Client: Here is a nanobody against the arsenic resistance regulator ArsR1 from Fundidesulfovibrio.

Target: MKSFPSLFKALSDETRLRIVHLLADGELCVCDLTHALEMPQSTISRHLAHLKNAGLVSDRRHKTWAFYRLADDAPPLAREIVDTLTRHMKTVEPARKDLAALGKYRCCPDRNCEQPPKRGGRS

Starting nanobody: DVQLVESGGGLVHPGGSLRLSCAASGRTSSINAMGWFRQAPGKDREFVAAITRHHGNTYYADSVQGRFTISRDNDKNSVYLQMNSLKPEDTAVYYCAALTSWRFTPDAEEYDYWGRGTQVTVSS

Backbone model:
């Protein structure tokens, strides 16, 4: 596991806090993050690499797309920080807009992005 | 350790309603989603509904979409399933389940904690 200073260094950036906030409830692809945050893919990918190097996120690939989630083996402190961040960031302007944009936009099938689990998924 | 306790099952006529409750206790900070699965006699356990911890995203099986509503009370670490317009094919044991992974899935094999189940019977 990464040390606690590495965790706080990874979280000492507005963009990385917004990424963590969006990932709090599940996996997102890079295109979801690019659209929600209104930032270039190269910028999002750089910040995701910082978070991954700190042990806060993990990734998987599907075709040409990368999917990111908060790491399941992150330390208990990271889970408590995400819980606290989510509660406080819900009303903060950039984070509130980020969530609203995510609710309106998901990767479309024509972009060959993996969609989230279907609402009302099959048994 | 996390413990899940269901309540609210019972017998109801077709078209009726029931509300299931599930209370979580123990180390609940590790839970990222809670939901419901059901198992009818002779069938595999199937996904019914789930709600995520932080932003409250909801997911429903196609067979219950529009009839069932999942909700939560984070202060009480509880989830509720409001079941309306019940049909005989909804008859099953309903299990509360909790997911610790930050990757949401309707796959029962990925859920870490399970309740003991509560019977729901829809019959004339």
């Amino acid at each position: 596991m990464k040390s606690f200073p590495s965790l706080f260094k990874a979280l000492s950036d507005e963009t990385r806090l917004r990424i963590v906030h969006l990932l709090a409830d599940g996996e997102l692809c890079v295109c979801d993050l690019t659209h929600a945050l209104e930032m270039p893919q190269s910028t999002i990918s750089r910040h995701l690499a910082h978070l991954k190097n700190a042990g806060l996120v993990s990734d998987r690939r599907h075709k040409t797309w990368a999917f990111y989630r908060l790491a399941d083996d992150a330390p208990p402190l990271a889970r408590e920080i995400v819980d606290t961040l989510t509660r406080h960031m819900k009303t903060v302007e950039p984070a509130r807009k980020d969530l609203a944009a995510l609710g309106k936009y998901r990767c479309c099938p024509d972009r060959n992005c993996e969609q989230p689990p279907k609402r009302g998924g099959r048994s | 350790d996390v413990q899940l306790v269901e309540s609210g099952g019972g017998l109801v006529h077709p078209g009726g309603s029931l509300r299931l409750s599930c209370a979580a206790s123990g180390r609940t900070s590790s839970i990222n989603a809670m939901g419901w699965f059901r198992q009818a006699p002779g069938k595999d356990r199937e996904f019914v509904a789930a709600i995520t911890r932080h932003h409250g995203n909801t997911y429903y099986a196609d067979s219950v979409q529009g009839r069932f509503t999942i909700s939560r009370d984070n202060d009480k670490n509880s989830v509720y399933l409001q079941m309306n317009s019940l049909k005989p094919e909804d008859t099953a044991v309903y299990y509360c389940a909790a997911l610790t992974s930050w990757r949401f899935t309707p796959d029962a094999e990925e859920y870490d904690y399970w309740g003991r189940g509560t019977q729901v019977t829809v019959s004339s």

How does it sit?

Consultant: All structures and changes in binding here are predictions, not measurements. Numbering runs sequentially along each chain, without an antibody scheme. In the binder's CDR2, Thr52, His54 and His55 hydrogen-bond to target Asp25, while Arg53 forms a salt bridge with target Asp83. In CDR3, Trp102 lies against target Leu70, Ala71, Arg79 and Val82.

Client: Step one changes the binder's CDR1 with Ser30Ile and Asn32Phe. Ser30's backbone bonds to target Arg79, which Asn32 only grazes.

Consultant: The predicted effect is positive, so this becomes the parent, the best design so far. Ile30 keeps the bond and leans on Arg79, while Phe32 covers target Asp25 and Gly26. Either may help by burying more surface.

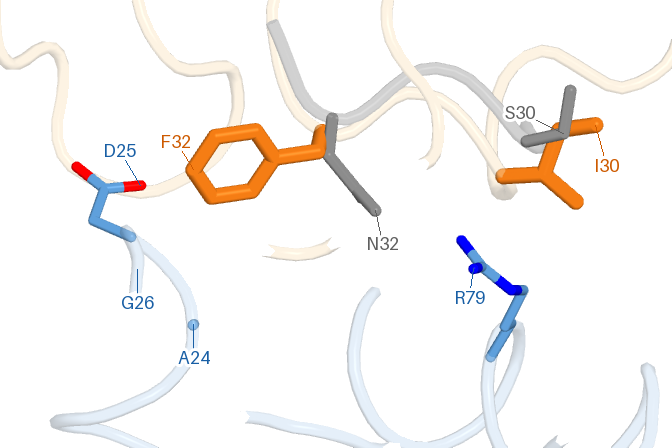
Ser30Ile and Asn32Phe near target Asp25, Gly26 and Arg79, with old side chains gray, new ones orange and target residues blue. Only one of the repeated predictions is pictured each time, with dashes for its possible hydrogen bonds; only those that persist from model to model count as bonds in the text.

Client: Step two is Trp102Tyr and Asp107Glu. Trp102 now touches target Ala24, Leu70, Arg79 and Val82; Asp107 has no lasting contact.

Consultant: The pair outperforms in silico and is kept. Tyr102 retains a backbone bond to target Asp72, rests on Leu70, Ala71 and Arg79, and hydrogen-bonds to Arg79. Glu107 makes no steady contact, so the smaller, polar ring is the likelier cause.

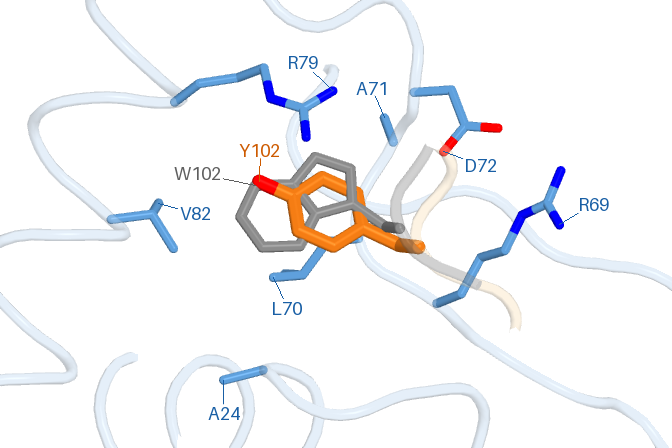
Trp102Tyr beside target Leu70, Ala71, Asp72 and Arg79.

Client: Step three combines Ser29Asp, Arg53Trp, Thr100Val and Phe104Leu. Ser29 and Arg53 meet target Asp83, Thr100's backbone bonds to target Arg79, and Phe104 has no regular partner.

Consultant: It is strongly disfavored by the calculation, and no reliable pose emerges. Removing a salt bridge while placing an acid near Asp83 could explain that.

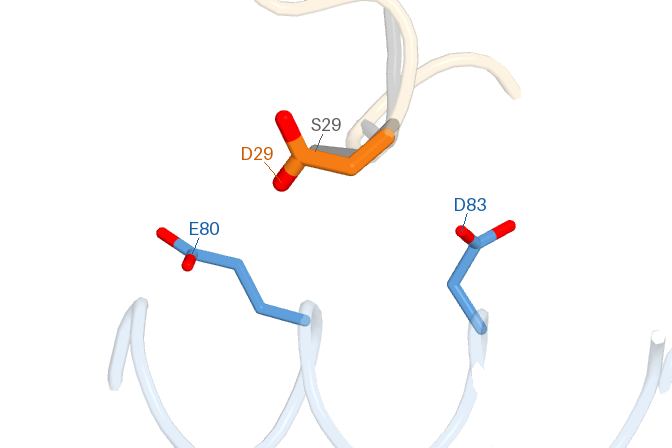
Ser29Asp near target Glu80 and Asp83.

Client: Step four brings Ser29Tyr, Phe32Tyr, Ser101Trp and Arg103Lys. On the target, Ser29 touches Asp83, Phe32 covers Asp25 and Gly26, Ser101 bonds to Asp72, and Arg103 pairs with Glu27 and Glu114.

Consultant: The predicted effect is very negative. The binder shifts, with Tyr29 on target Pro76, Arg79 and Glu80, and Trp101 reaching the target's tail. Despite the added contacts, large rings replacing serines may spoil the fit.

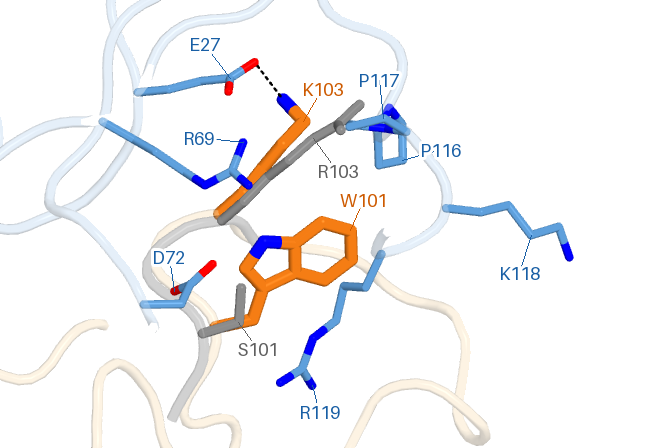
Ser101Trp and Arg103Lys with target Glu27, Arg69, Asp72 and Pro116 to Arg119.

Client: What about step five, Arg53Ser and Gly56Pro? Arg53 pairs with target Asp83, and Gly56's backbone bonds to target Asp25.

Consultant: This is predicted to be very harmful, leaving no credible pose. Serine cannot form the salt bridge, and proline lacks a backbone NH and may distort the loop.

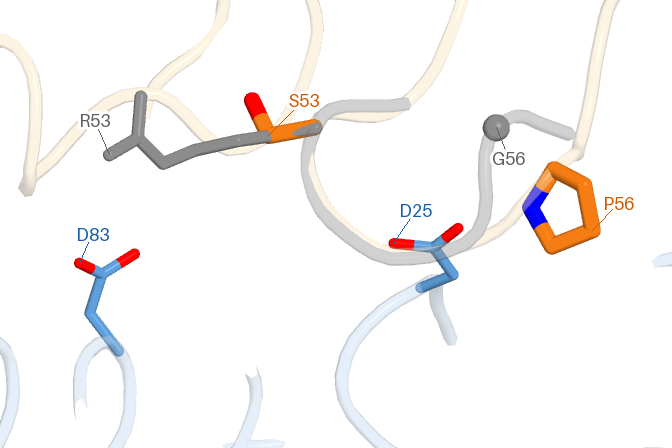
Arg53Ser and Gly56Pro laid onto the parent's pose, by target Asp25 and Asp83.

Client: Step six is Tyr102Trp with Pro106Leu. Tyr102 hydrogen-bonds to target Arg79; Pro106 has no stable contact.

Consultant: It underperforms in silico. Trp102 touches more residues but loses that bond. This agrees with step two, although losing the proline could also loosen CDR3.

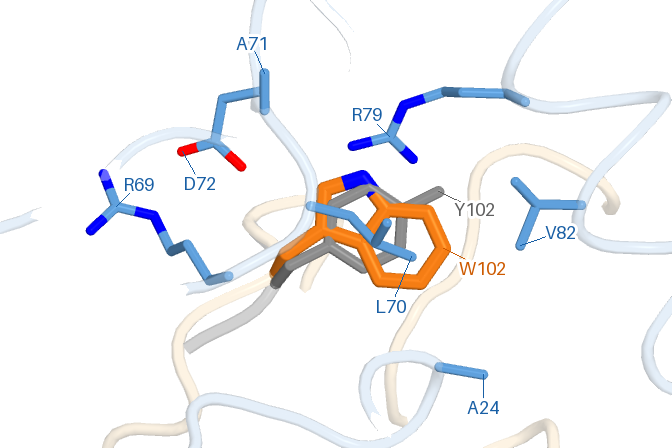
Tyr102Trp among target Ala24, Arg69, Leu70, Asp72 and Arg79.

Client: Step seven makes Phe104Ser and Pro106Gln. Neither original residue steadily touches the target.

Consultant: The predicted effect is strongly negative. The replacements find no partners either, yet the pose moves, breaking Ser101's bond to target Asp72 and Arg103's bridge to target Glu27. The originals may hold CDR3 in shape.

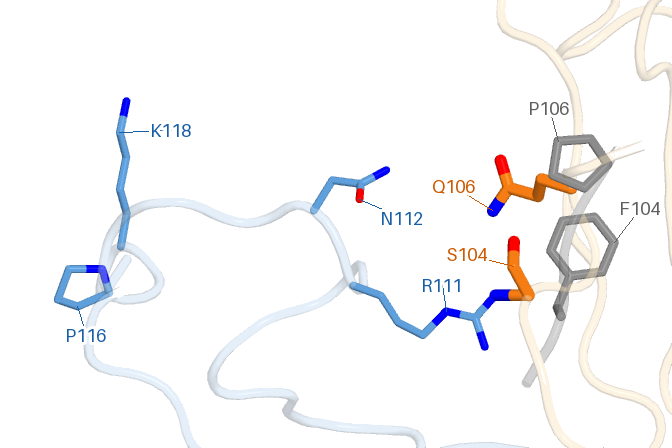
Phe104Ser and Pro106Gln with target Arg111, Asn112, Pro116 and Lys118.

Client: Step eight has Phe32Tyr, Thr58Tyr, Tyr59Gly and Tyr102His. Phe32 sits on target Asp25 and Gly26, Tyr102 on target Leu70, Ala71 and Arg79; Thr58 and Tyr59 brush the target's tail.

Consultant: It underperforms badly in silico, with no dependable pose. Glycine might destabilize the strand after CDR2, but the four changes cannot be separated.

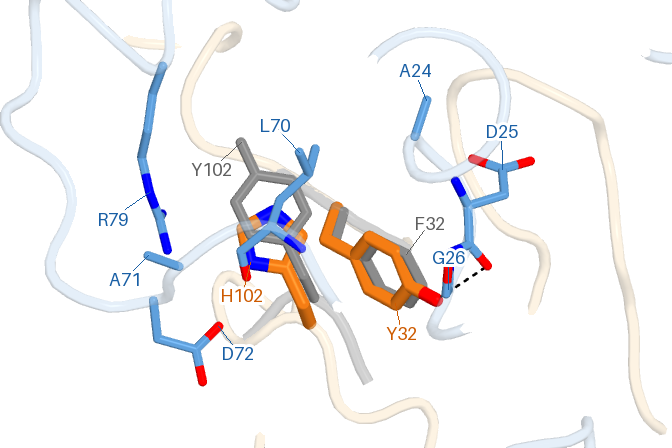
Phe32Tyr and Tyr102His near target Asp25, Gly26, Leu70 and Arg79.

Client: Step nine is Asn57Tyr, Thr100Leu, Glu110Lys and Asp112Asn. Asn57 grazes target Asp25, Thr100's backbone bonds to target Arg79, and the two acids lack steady partners.

Consultant: The set is favored by the calculation and becomes the parent. Tyr57 rests on Asp25, Leu100 keeps the backbone bond, and a shifted pose lets binder Arg27 pair with target Glu80. Ring packing or reduced negative charge near these target acids may contribute.

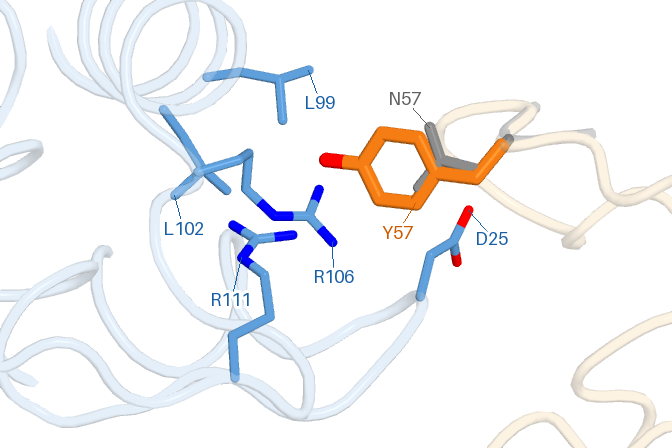
Asn57Tyr with target Asp25, Leu99 and Leu102.

Client: Step ten tries Ser29Thr, Phe32Tyr, Leu100Gly and Tyr102Thr. On the target, the old residues respectively meet Asp83, Asp25 and Gly26, Arg79, and the Leu70 patch.

Consultant: It is heavily disfavored by the calculation. The binder moves, and positions 29, 32 and 100 hardly reach the target. Thr102 hydrogen-bonds to target Leu70 and Asp72, which probably cannot offset the lost packing.

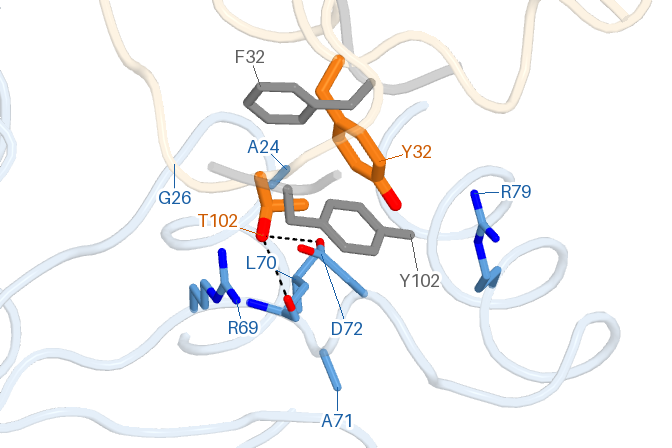
Phe32Tyr and Tyr102Thr near target Ala24, Gly26, Leu70 and Asp72.

Client: Step eleven pairs Tyr102His with Arg103Lys. Tyr102 lies on target Leu70, Ala71 and Arg79; Arg103 pairs with target Glu27, close to Arg60 and Arg69.

Consultant: This is predicted to be harmless, about level with the parent, which stays. In an adjusted pose, His102 packs against target Arg69 and Leu70 and bonds to Asp72, while Lys103 preserves the salt bridge. A polar ring and a positive charge seem sufficient.

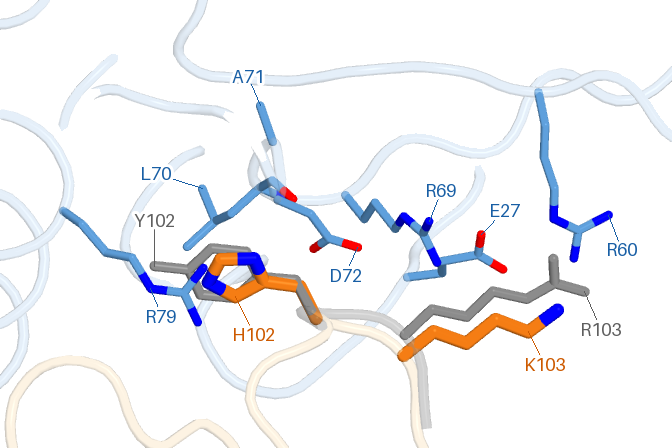
Tyr102His and Arg103Lys with target Glu27, Arg69, Leu70 and Asp72.

Client: Step twelve is Tyr59Gly, Leu100Pro, Tyr102Glu and Arg103Ser. Tyr59 has no steady contact; the others hold target Arg79, the Leu70 patch and Glu27.

Consultant: The calculation strongly disfavors it and finds no trustworthy pose. Plausibly, proline disturbs the backbone, glutamate repels target Asp72, and serine forfeits the salt bridge.

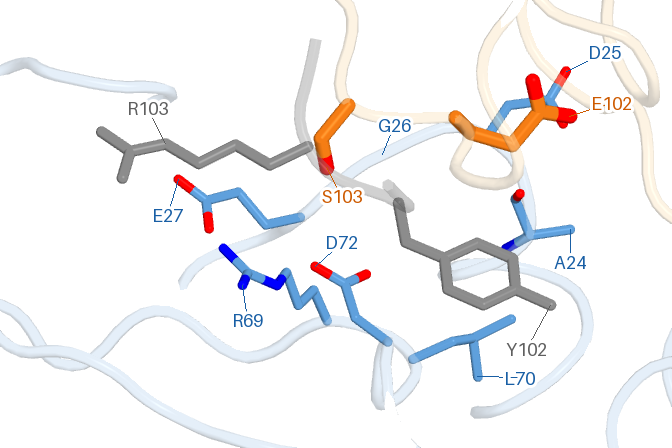
Tyr102Glu and Arg103Ser laid onto the parent's pose, near target Glu27, Leu70 and Asp72.

Client: Step thirteen makes Ser101Gly and Tyr102Phe. Ser101 hydrogen-bonds to target Asp72, and Tyr102 contacts target Leu70, Ala71 and Arg79.

Consultant: The predicted effect is sharply negative. Phe102 keeps those contacts, but Gly101 loses the hydrogen bond, and Ile30's bond to Arg79 disappears. I suspect the glycine, though tyrosine's hydroxyl may matter too.

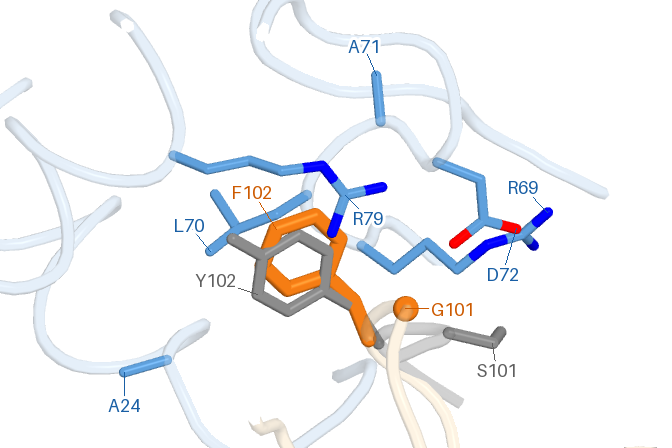
Ser101Gly and Tyr102Phe by target Leu70, Ala71, Asp72 and Arg79.

Client: Step fourteen applies Phe32Asn and Tyr57Asn. Both rings rest on target Asp25.

Consultant: That is predicted to be harmful. Asn32 scarcely reaches Asp25, Asn57 turns to target Arg119, and the shifted binder loses its bridge to target Glu80. At least one ring seems useful.

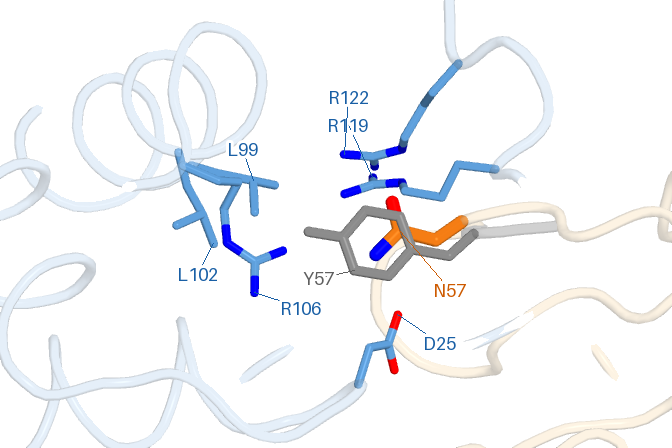
Tyr57Asn with target Asp25, Arg119 and Arg122.

Client: Step fifteen is His54Asn, Tyr57Asn, Leu100Val and Lys110Glu. His54 touches target Ala24, Asp83, Thr86 and Arg87, Tyr57 target Asp25, and Leu100 target Arg79; Lys110 has no steady partner.

Consultant: It underperforms greatly in silico. Both asparagines form hydrogen bonds and Val100 keeps the backbone bond, but Asn54 packs only against Ala24. Lost ring packing is a plausible cause, as is the restored acid.

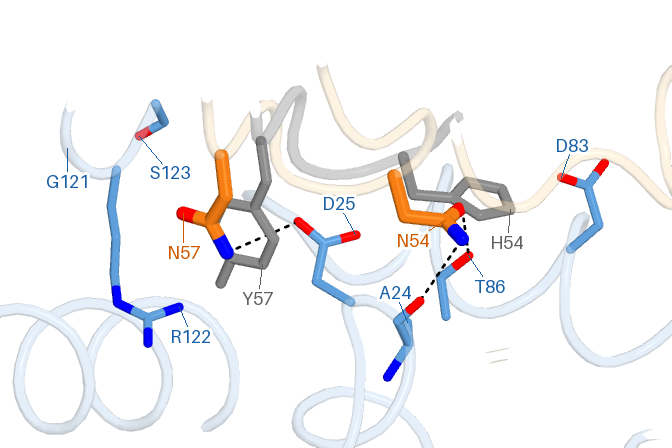
His54Asn and Tyr57Asn with target Ala24, Asp25, Asp83 and Thr86.

Client: Which design comes out best?

Consultant: The one from step nine, which carries the changes from steps one and two. It far outperforms the start in silico, with a confidently predicted interface.

Final nanobody: DVQLVESGGGLVHPGGSLRLSCAASGRTSIIFAMGWFRQAPGKDREFVAAITRHHGYTYYADSVQGRFTISRDNDKNSVYLQMNSLKPEDTAVYYCAALLSYRFTPEAEKYNYWGRGTQVTVSS

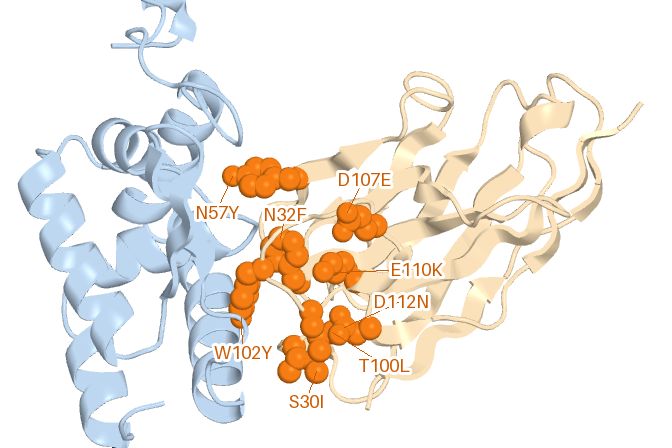
The final complex, target pale blue and binder pale orange, with side chains that differ from the start as orange spheres.

Client: So what does this target want?

Consultant: The predictions favor surrounding target Asp25 with hydrogen bonds from binder Thr52, His54, His55 and Gly56, flanked by rings at 32 and 57. They favor positive side chains at binder positions 27, 53 and 103, facing target Glu80, Asp83 and Glu27. In CDR3, they prefer Ser101 bonding to target Asp72 and a modest polar ring at 102, tyrosine or perhaps histidine, with the backbones of 30 and 100 holding target Arg79.

Avoid bulky replacements for serines 29 and 101, new glycines or prolines in the binding loops, and losing Phe104 and Pro106 together. Since every step combines changes, these single-residue preferences remain inferences.